Biochemist: The target is a bacterial IS5 family transposase, or possibly one domain of it: MKRYALRDDQWERIKDILPGRDGYVGCTAKDNRLFVEAVLYRYRAGIPWRDLPERFGDWKNIHRRWSRWASNGVWERVFNWLTTDADNEYGMIDSTIVRAHQHSASDKKKDEDQALGRSKGGLSTKIHATVDALGNPTNFALTARQEHDLEGADQLLEEMRQEIVIADKAYDAEERVITPLVRAGKTAVIPSKSNRKEPRDYDKELYKARHLIENFFAKLKQYRAIATRYDKTARIFLSAIYLAASVIWLN

The starting nanobody, numbered sequentially along the chain, is: QVQLQESGGGLVQAGGSLRLSCAASERSASNYVIGWFRQAPGREREFLAQILGKRGFTYYAESVKDRTTISRDNAKNTVYLEMNNLNADDTGIYFCAAAQIFEPGKTEVYTYWGQGTQVTVSS

In silico complex, binder last:
Amino acid sequence: MKRYALRDDQWERIKDILPGRDGYVGCTAKDNRLFVEAVLYRYRAGIPWRDLPERFGDWKNIHRRWSRWASNGVWERVFNWLTTDADNEYGMIDSTIVRAHQHSASDKKKDEDQALGRSKGGLSTKIHATVDALGNPTNFALTARQEHDLEGADQLLEEMRQEIVIADKAYDAEERVITPLVRAGKTAVIPSKSNRKEPRDYDKELYKARHLIENFFAKLKQYRAIATRYDKTARIFLSAIYLAASVIWLN
Amino acid sequence: QVQLQESGGGLVQAGGSLRLSCAASERSASNYVIGWFRQAPGREREFLAQILGKRGFTYYAESVKDRTTISRDNAKNTVYLEMNNLNADDTGIYFCAAAQIFEPGKTEVYTYWGQGTQVTVSS
Repeated sequence: MKRYALRDDQWERIKDILPGRDGYVGCTAKDNRLFVEAVLYRYRAGIPWRDLPERFGDWKNIHRRWSRWASNGVWERVFNWLTTDADNEYGMIDSTIVRAHQHSASDKKKDEDQALGRSKGGLSTKIHATVDALGNPTNFALTARQEHDLEGADQLLEEMRQEIVIADKAYDAEERVITPLVRAGKTAVIPSKSNRKEPRDYDKELYKARHLIENFFAKLKQYRAIATRYDKTARIFLSAIYLAASVIWLN
Repeated sequence: QVQLQESGGGLVQAGGSLRLSCAASERSASNYVIGWFRQAPGREREFLAQILGKRGFTYYAESVKDRTTISRDNAKNTVYLEMNNLNADDTGIYFCAAAQIFEPGKTEVYTYWGQGTQVTVSS
């Protein structure tokens, strides 16, 4: 049973933009498809690489090939190609926290470089995301620290193409968020932390668009090896996020 | 720099209707929140309605929402305010304004203002 495999129509949209096998001339699209299915199986089911079903081949080769694709930015390129179809009238920005398994840790300095945060509750990574007016993801950033929620946001806000930016009141920061958006000619749809003045009925109508990024995070967390991070490097973990986001775009 | 020009004011009979226009100087003004306000003599400006974006997210003051409509013609880069069932309390100067921050009914977020158009309701 091909549990977690791409549909034929999804595969047809991306097959020609994927690289051939590493070091092998004449690599077929079928070989790439089986490899992509193996990676999806691992991330969806949340299993160790060594527990991959035998039909996928040698798990060590699959893991090494996946690491090389992550280093080469393969799924970042596929993801960015898909985002050219984004609906750019409105964009949403938000973040979510995922727990990181102790296997992903190294020393403290290395962990911070890899967007791993240490606390009394354990290891975590914050995923910052933007989504378009249809709820499709458009960009990501990873950070280690919860106390620096807006650091990942700075990068994403600068890169947003949308003219109207919707975010919750946690993003109500005059110098870090509002001023840069206004300088870029954009409109901020961000509730004030203070000076609540109006009923929320019309805010609820406007905020219907925000449920789209919440729905996106819920879809992302259906990937068990994203909802719990096992990857040691931010680059590999972010590549998994790009893969999952690409599958969401293809639905 | 958004420049706003109101039109459509004048004398209206009680029980009648008004339709005001707010023409914006730049096509990018569709990214701004456009709001309508009014000011009776001796009183502070009162928020009436606001609209955001090409899809038209609207918000209305509770006091007027039953008889007021704000709309946008994207091709003309113009926002309209329609109000029915006018009475003498509706007399005042009506302003359109633009903001880059959407907060429902909050006057202080509006940074660009038109010069206003007088509406006078007679009995």

Structural biologist: All structures and binding changes here are computed predictions, not measurements.

Biochemist: The first trial is Phe57Leu in the nanobody's CDR2, where phenylalanine rests against target Tyr90 and Leu206. Is this a better binder than our reference, the starting design?

Structural biologist: No, it is predicted to be poorer, with no reliable placement on the target. Leucine probably covers that hydrophobic patch less well than a ring.

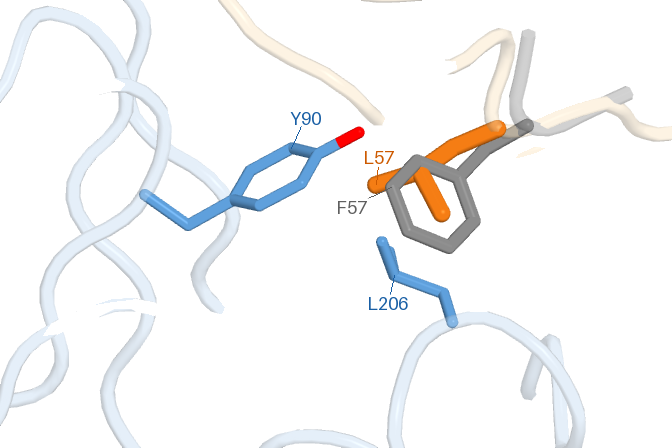
Phe57Leu beside Tyr90 and Leu206, with the old side chain gray, the new one orange and target residues blue. Here and below, any dashes link polar atoms that lie close in one sampled model; the discussion ignores those that don't recur across predictions.

Biochemist: CDR2's Arg55 forms salt bridges with target Asp87 and Glu89, plus a backbone hydrogen bond to Glu89. How does Arg55Lys change affinity?

Structural biologist: The prediction is a steep fall, with no dependable pose. Lysine keeps the charge, but may lack the reach and forked tip to engage both carboxylates.

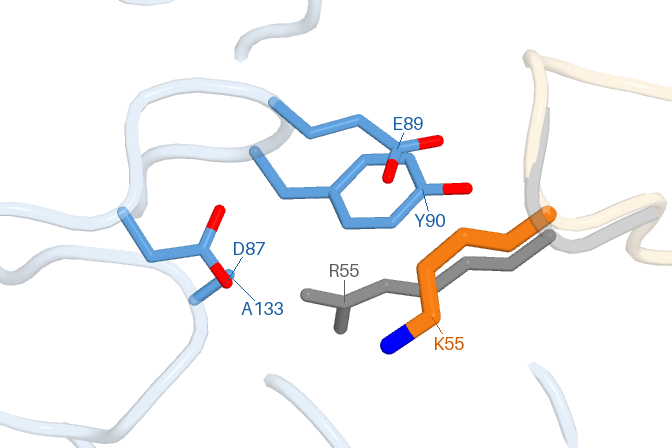
Arg55Lys overlaid on the reference pose, near target Asp87 and Glu89.

Biochemist: Neighbouring Gly56 makes no lasting target contact. Would dropping Gly56Asn mean missing a better binder?

Structural biologist: No, predicted binding declines sharply. Contacts don't explain it, but the loop may need glycine's backbone freedom.

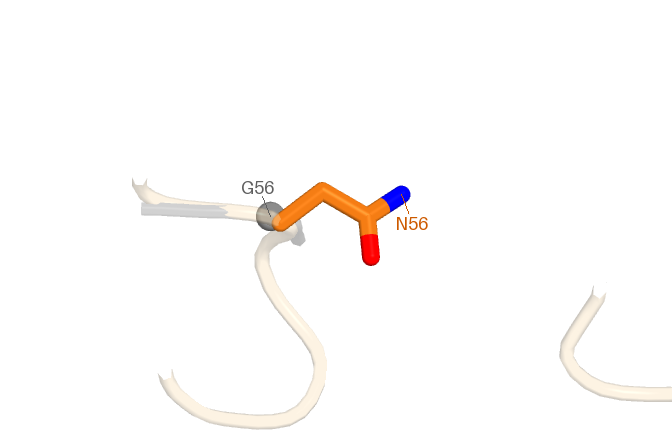
Gly56Asn overlaid on the reference pose, with no target residue close enough to draw.

Biochemist: Gly53, also in CDR2, just grazes target Glu89 and Ile164. Could Gly53Phe cost some grip?

Structural biologist: Yes, the modelled grip loosens greatly, and the docking becomes uncertain. There may be no room for a side chain.

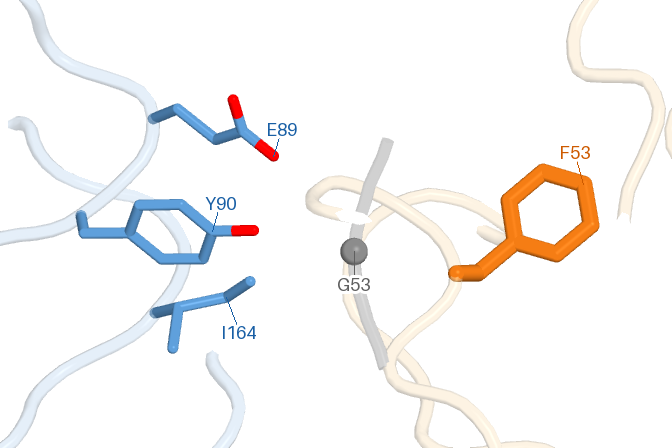
Gly53Phe overlaid on the reference pose, near target Glu89, Tyr90 and Ile164.

Biochemist: Does Gly53Ala, adding only a methyl group at that glancing contact, beat the reference?

Structural biologist: No, it is computed to be far poorer. Even a methyl apparently crowds the site or disturbs the loop's shape.

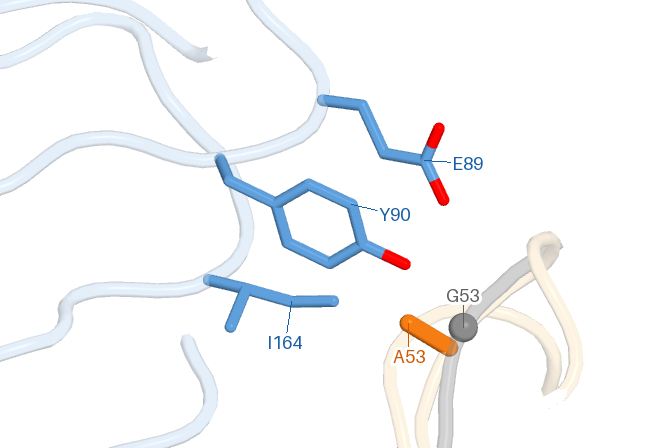
Gly53Ala overlaid on the reference pose, near target Glu89, Tyr90 and Ile164.

Biochemist: What does Arg55Tyr do to affinity, putting a ring where arginine meets target Asp87 and Glu89?

Structural biologist: It lowers predicted affinity greatly, leaving no convincing pose. Neutral tyrosine cannot form salt bridges. Taken with lysine, this suggests that both arginine's charge and its shape matter.

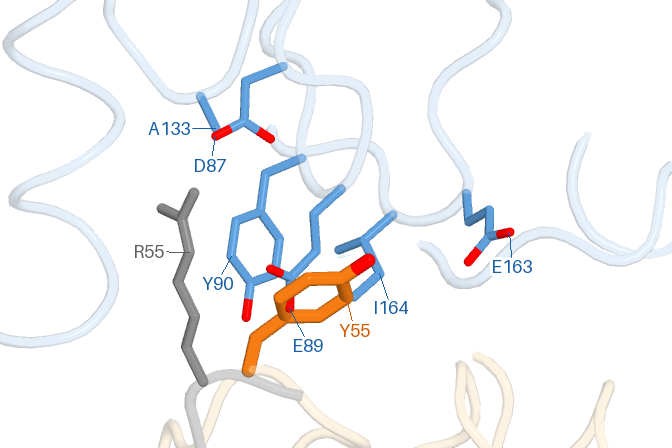
Arg55Tyr overlaid on the reference pose, with target residues including Asp87, Glu89 and Tyr90.

Biochemist: CDR2's Leu52 lies against Ile164 on a target strand. Would I miss anything by skipping Leu52Phe?

Structural biologist: No, expected binding drops heavily, and the placement is unreliable. The rigid ring is hydrophobic too, but perhaps too bulky here.

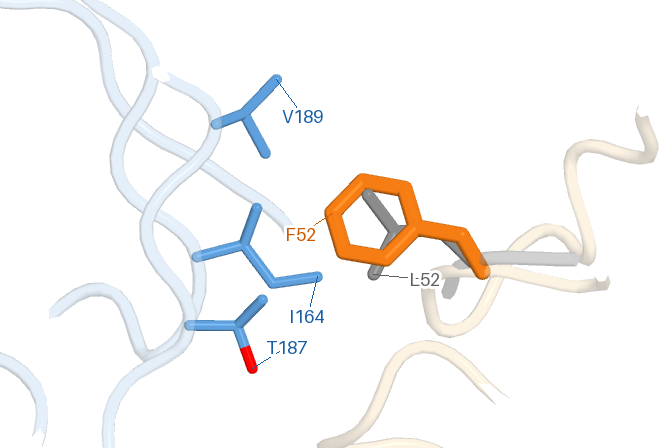
Leu52Phe beside target Ile164, Thr187 and Val189.

Biochemist: In CDR3, Lys106 only brushes target Ser192. Might Lys106Tyr weaken the hold?

Structural biologist: Yes, severely in the prediction. So faint a contact doesn't explain that, and no trustworthy pose emerges to clarify it.

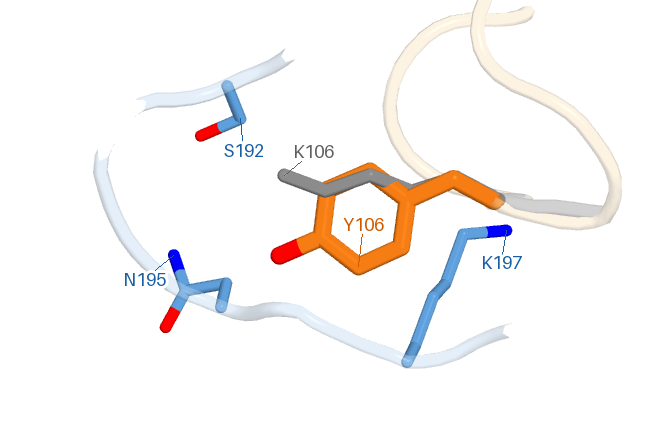
Lys106Tyr overlaid on the reference pose, near target Ser192, Asn195 and Lys197.

Biochemist: Back at Gly56, which has no steady target partner, is Gly56Ala an improvement?

Structural biologist: No, it is predicted to bind much worse. As with asparagine, I suspect the loop needs a bend that glycine adopts most easily.

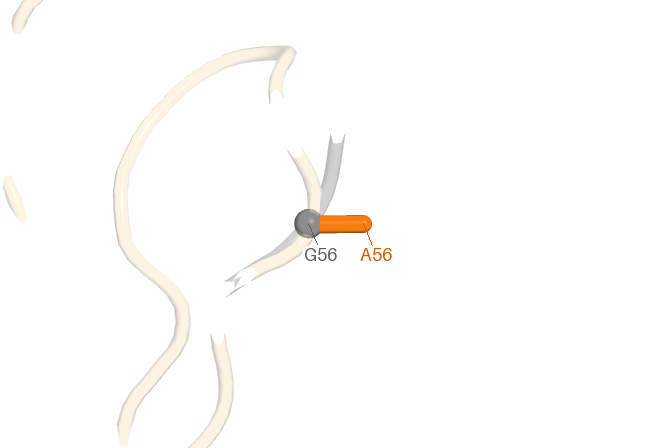
Gly56Ala overlaid on the reference pose, with no target residue within drawing range.

Biochemist: CDR1's Asn31 hydrogen-bonds to target Glu163 and, through backbone, to Thr187. How does Asn31Asp affect affinity?

Structural biologist: Computed affinity plunges, with no settled pose. Aspartate replaces a hydrogen-bond donor with a negative charge, which probably repels Glu163.

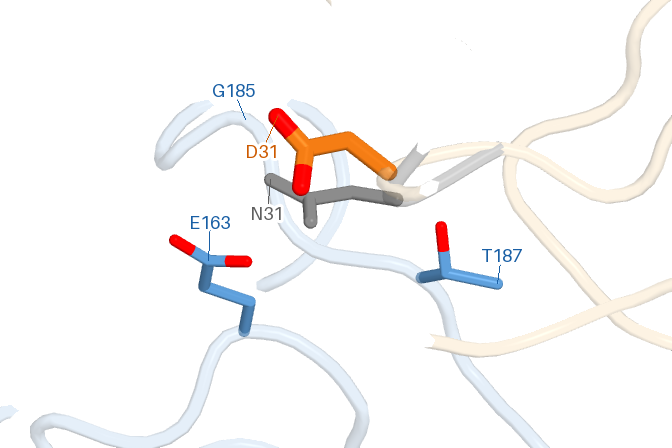
Asn31Asp overlaid on the reference pose, near target Glu163, Gly185 and Thr187.

Biochemist: CDR3's Ile101 sits against Ile178 on a target helix. If I discard Ile101Thr, do I lose a better binder?

Structural biologist: No, modelled binding falls a long way, and the docking is doubtful. Threonine keeps the branching but is smaller and polar, probably a poor match for Ile178.

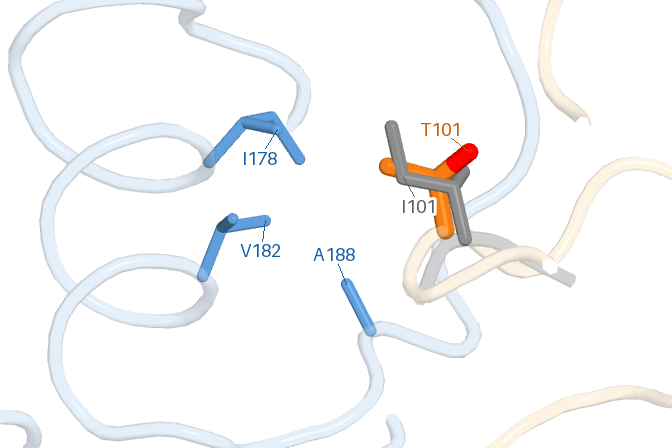
Ile101Thr overlaid on the reference pose, near target Ile178, Val182 and Ala188.

Biochemist: CDR2's Thr58 leans on target Tyr202. Could Thr58Lys loosen the grip?

Structural biologist: Yes, the predicted loss is large, with no clear placement. A long, charged side chain may fit badly where compact threonine sits.

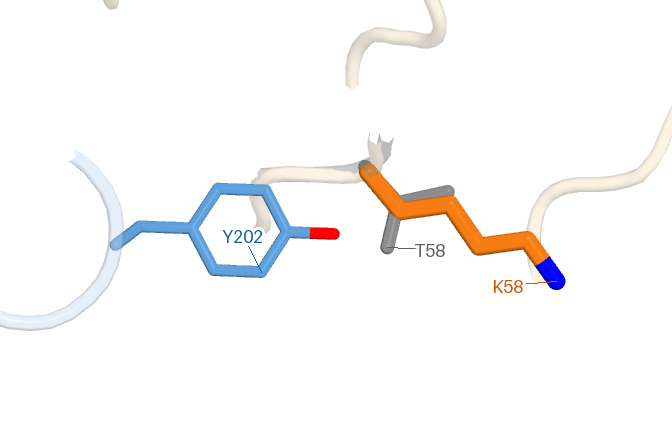
Thr58Lys overlaid on the reference pose, beside target Tyr202.

Biochemist: Is Gly53Glu, where glycine skims target Glu89 and Ile164, better than the reference?

Structural biologist: No, it is expected to be far poorer. Glu89 may repel it, but alanine and phenylalanine suffer too, so losing glycine is the likelier common cause.

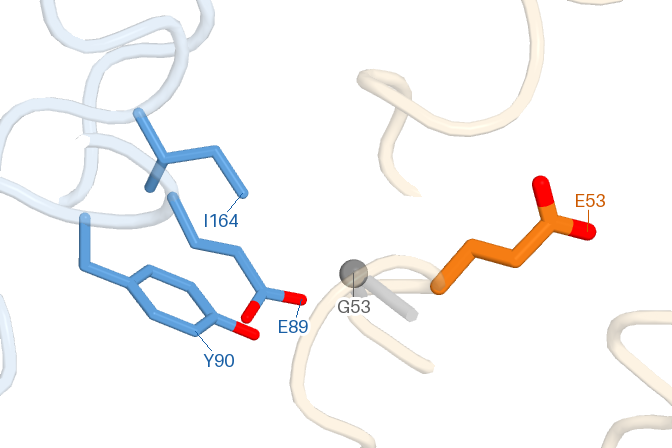
Gly53Glu beside target Glu89, Tyr90 and Ile164.

Biochemist: How does affinity respond to Ile101Ser, at the contact with target Ile178?

Structural biologist: It drops steeply in the model, without a reliable pose. Like threonine, serine presumably offers too little hydrophobic surface.

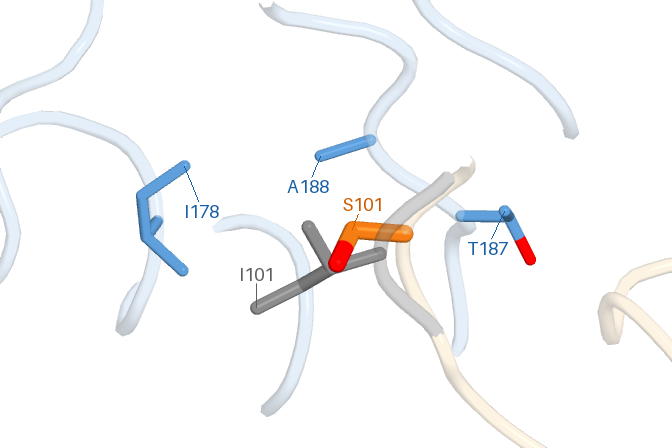
Ile101Ser overlaid on the reference pose, near target Ile178, Thr187 and Ala188.

Biochemist: CDR2's Lys54 makes a backbone hydrogen bond with target Glu89. Would leaving out Lys54Tyr forfeit a better binder?

Structural biologist: No, predicted binding is much weaker, and the placement uncertain. The ring may be too bulky beside the target's acidic loop.

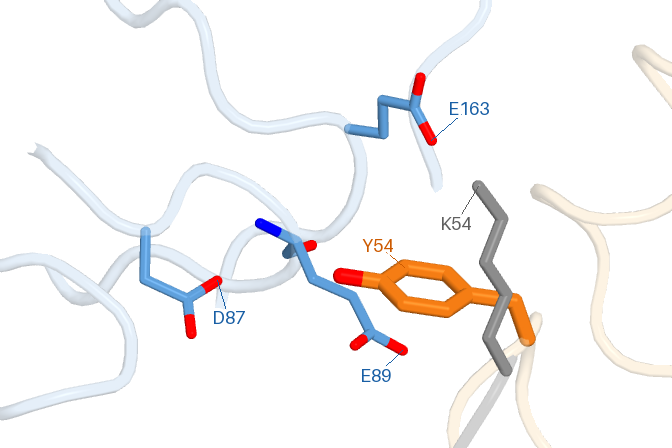
Lys54Tyr overlaid on the reference pose, near target Asp87, Glu89 and Glu163.

Biochemist: Could Lys54Ser, at that same backbone contact with target Glu89, cost some grip?

Structural biologist: No, the predicted grip tightens greatly, and this becomes the reference. Serine keeps the backbone bond and adds a side-chain hydrogen bond to Glu89. The nanobody's Leu52 now also touches target Thr187, and its Phe57 reaches target Ile166 and Ala209. A small hydroxyl-bearing residue probably lets CDR2 settle closer than lysine or tyrosine allows.

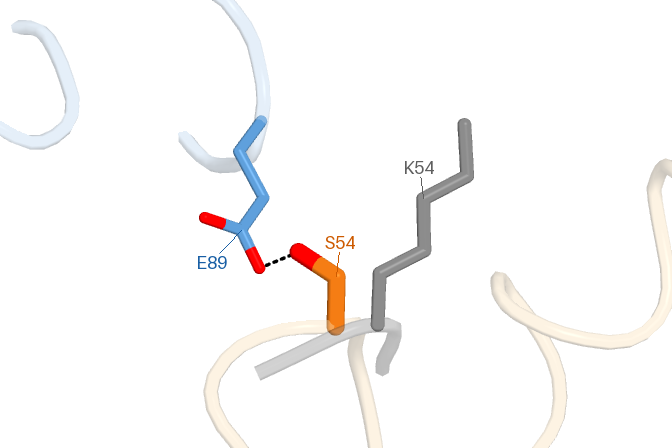
Lys54Ser beside target Glu89.

Biochemist: With Ser54 retained, CDR3's Phe102 touches target Val189, Tyr202 and Leu206, and pairs backbone to backbone with Ala188. Does Phe102Trp bind better than this reference?

Structural biologist: Yes, it is predicted to be better, and it is carried forward. Tryptophan keeps the Ala188 bond and the Val189 and Leu206 contacts, but loses Tyr202. Those contacts alone don't explain the gain; the larger ring may fill the hydrophobic space more snugly.

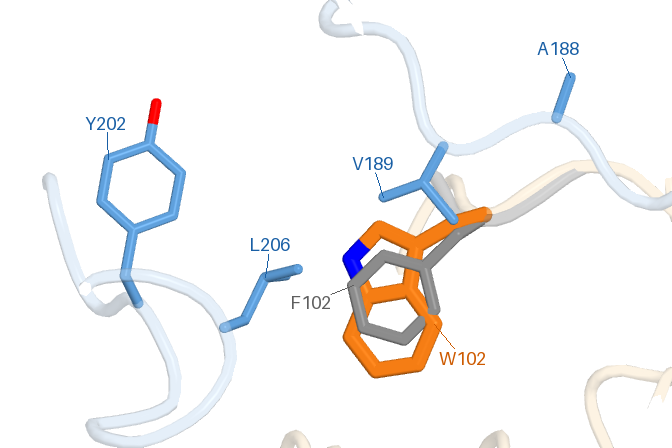
Phe102Trp among target Ala188, Val189, Tyr202 and Leu206.

Biochemist: Which design is best overall?

Structural biologist: The one combining Lys54Ser and Phe102Trp, with a confidently modelled interface and far better predicted binding than the start. Its sequence is: QVQLQESGGGLVQAGGSLRLSCAASERSASNYVIGWFRQAPGREREFLAQILGSRGFTYYAESVKDRTTISRDNAKNTVYLEMNNLNADDTGIYFCAAAQIWEPGKTEVYTYWGQGTQVTVSS

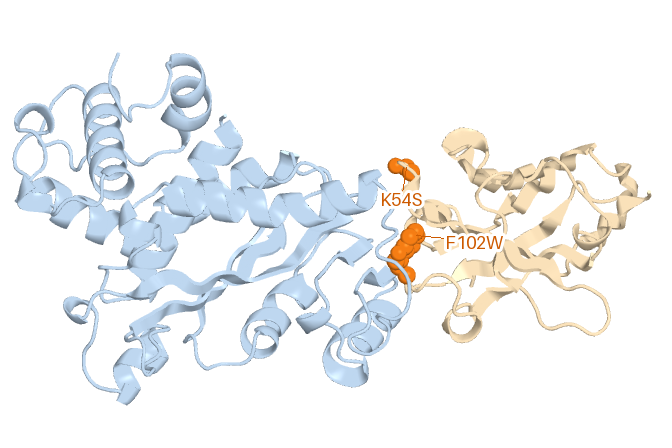
The final complex, with the target pale blue, the nanobody pale orange and the replaced side chains as orange spheres.

Biochemist: What does this target want from a binder?

Structural biologist: At its acidic loop, the predictions favor nanobody Arg55 bridging Asp87 and Glu89, with a small Ser54 hydrogen-bonding to Glu89. They favor neutral Asn31 beside target Glu163, and compact Thr58, which in the final model hydrogen-bonds to target Asp203.

On the hydrophobic surface, they favor Leu52 against target Ile164, Phe57 across target Tyr90, Ile166, Leu206 and Ala209, Ile101 against target Ile178 and Val182, and Trp102 over target Val189 and Leu206. The backbones of Gln100 and Trp102 also pair with the target strand at Ala188, though no trial tests Gln100.

The predictions argue for keeping Gly53, Gly56 and Lys106 despite their scant contacts. They disfavor rings at nanobody positions 52, 54 and 55, lysine at 55 or 58, leucine at 57, a negative charge at 31, and small polar side chains at 101.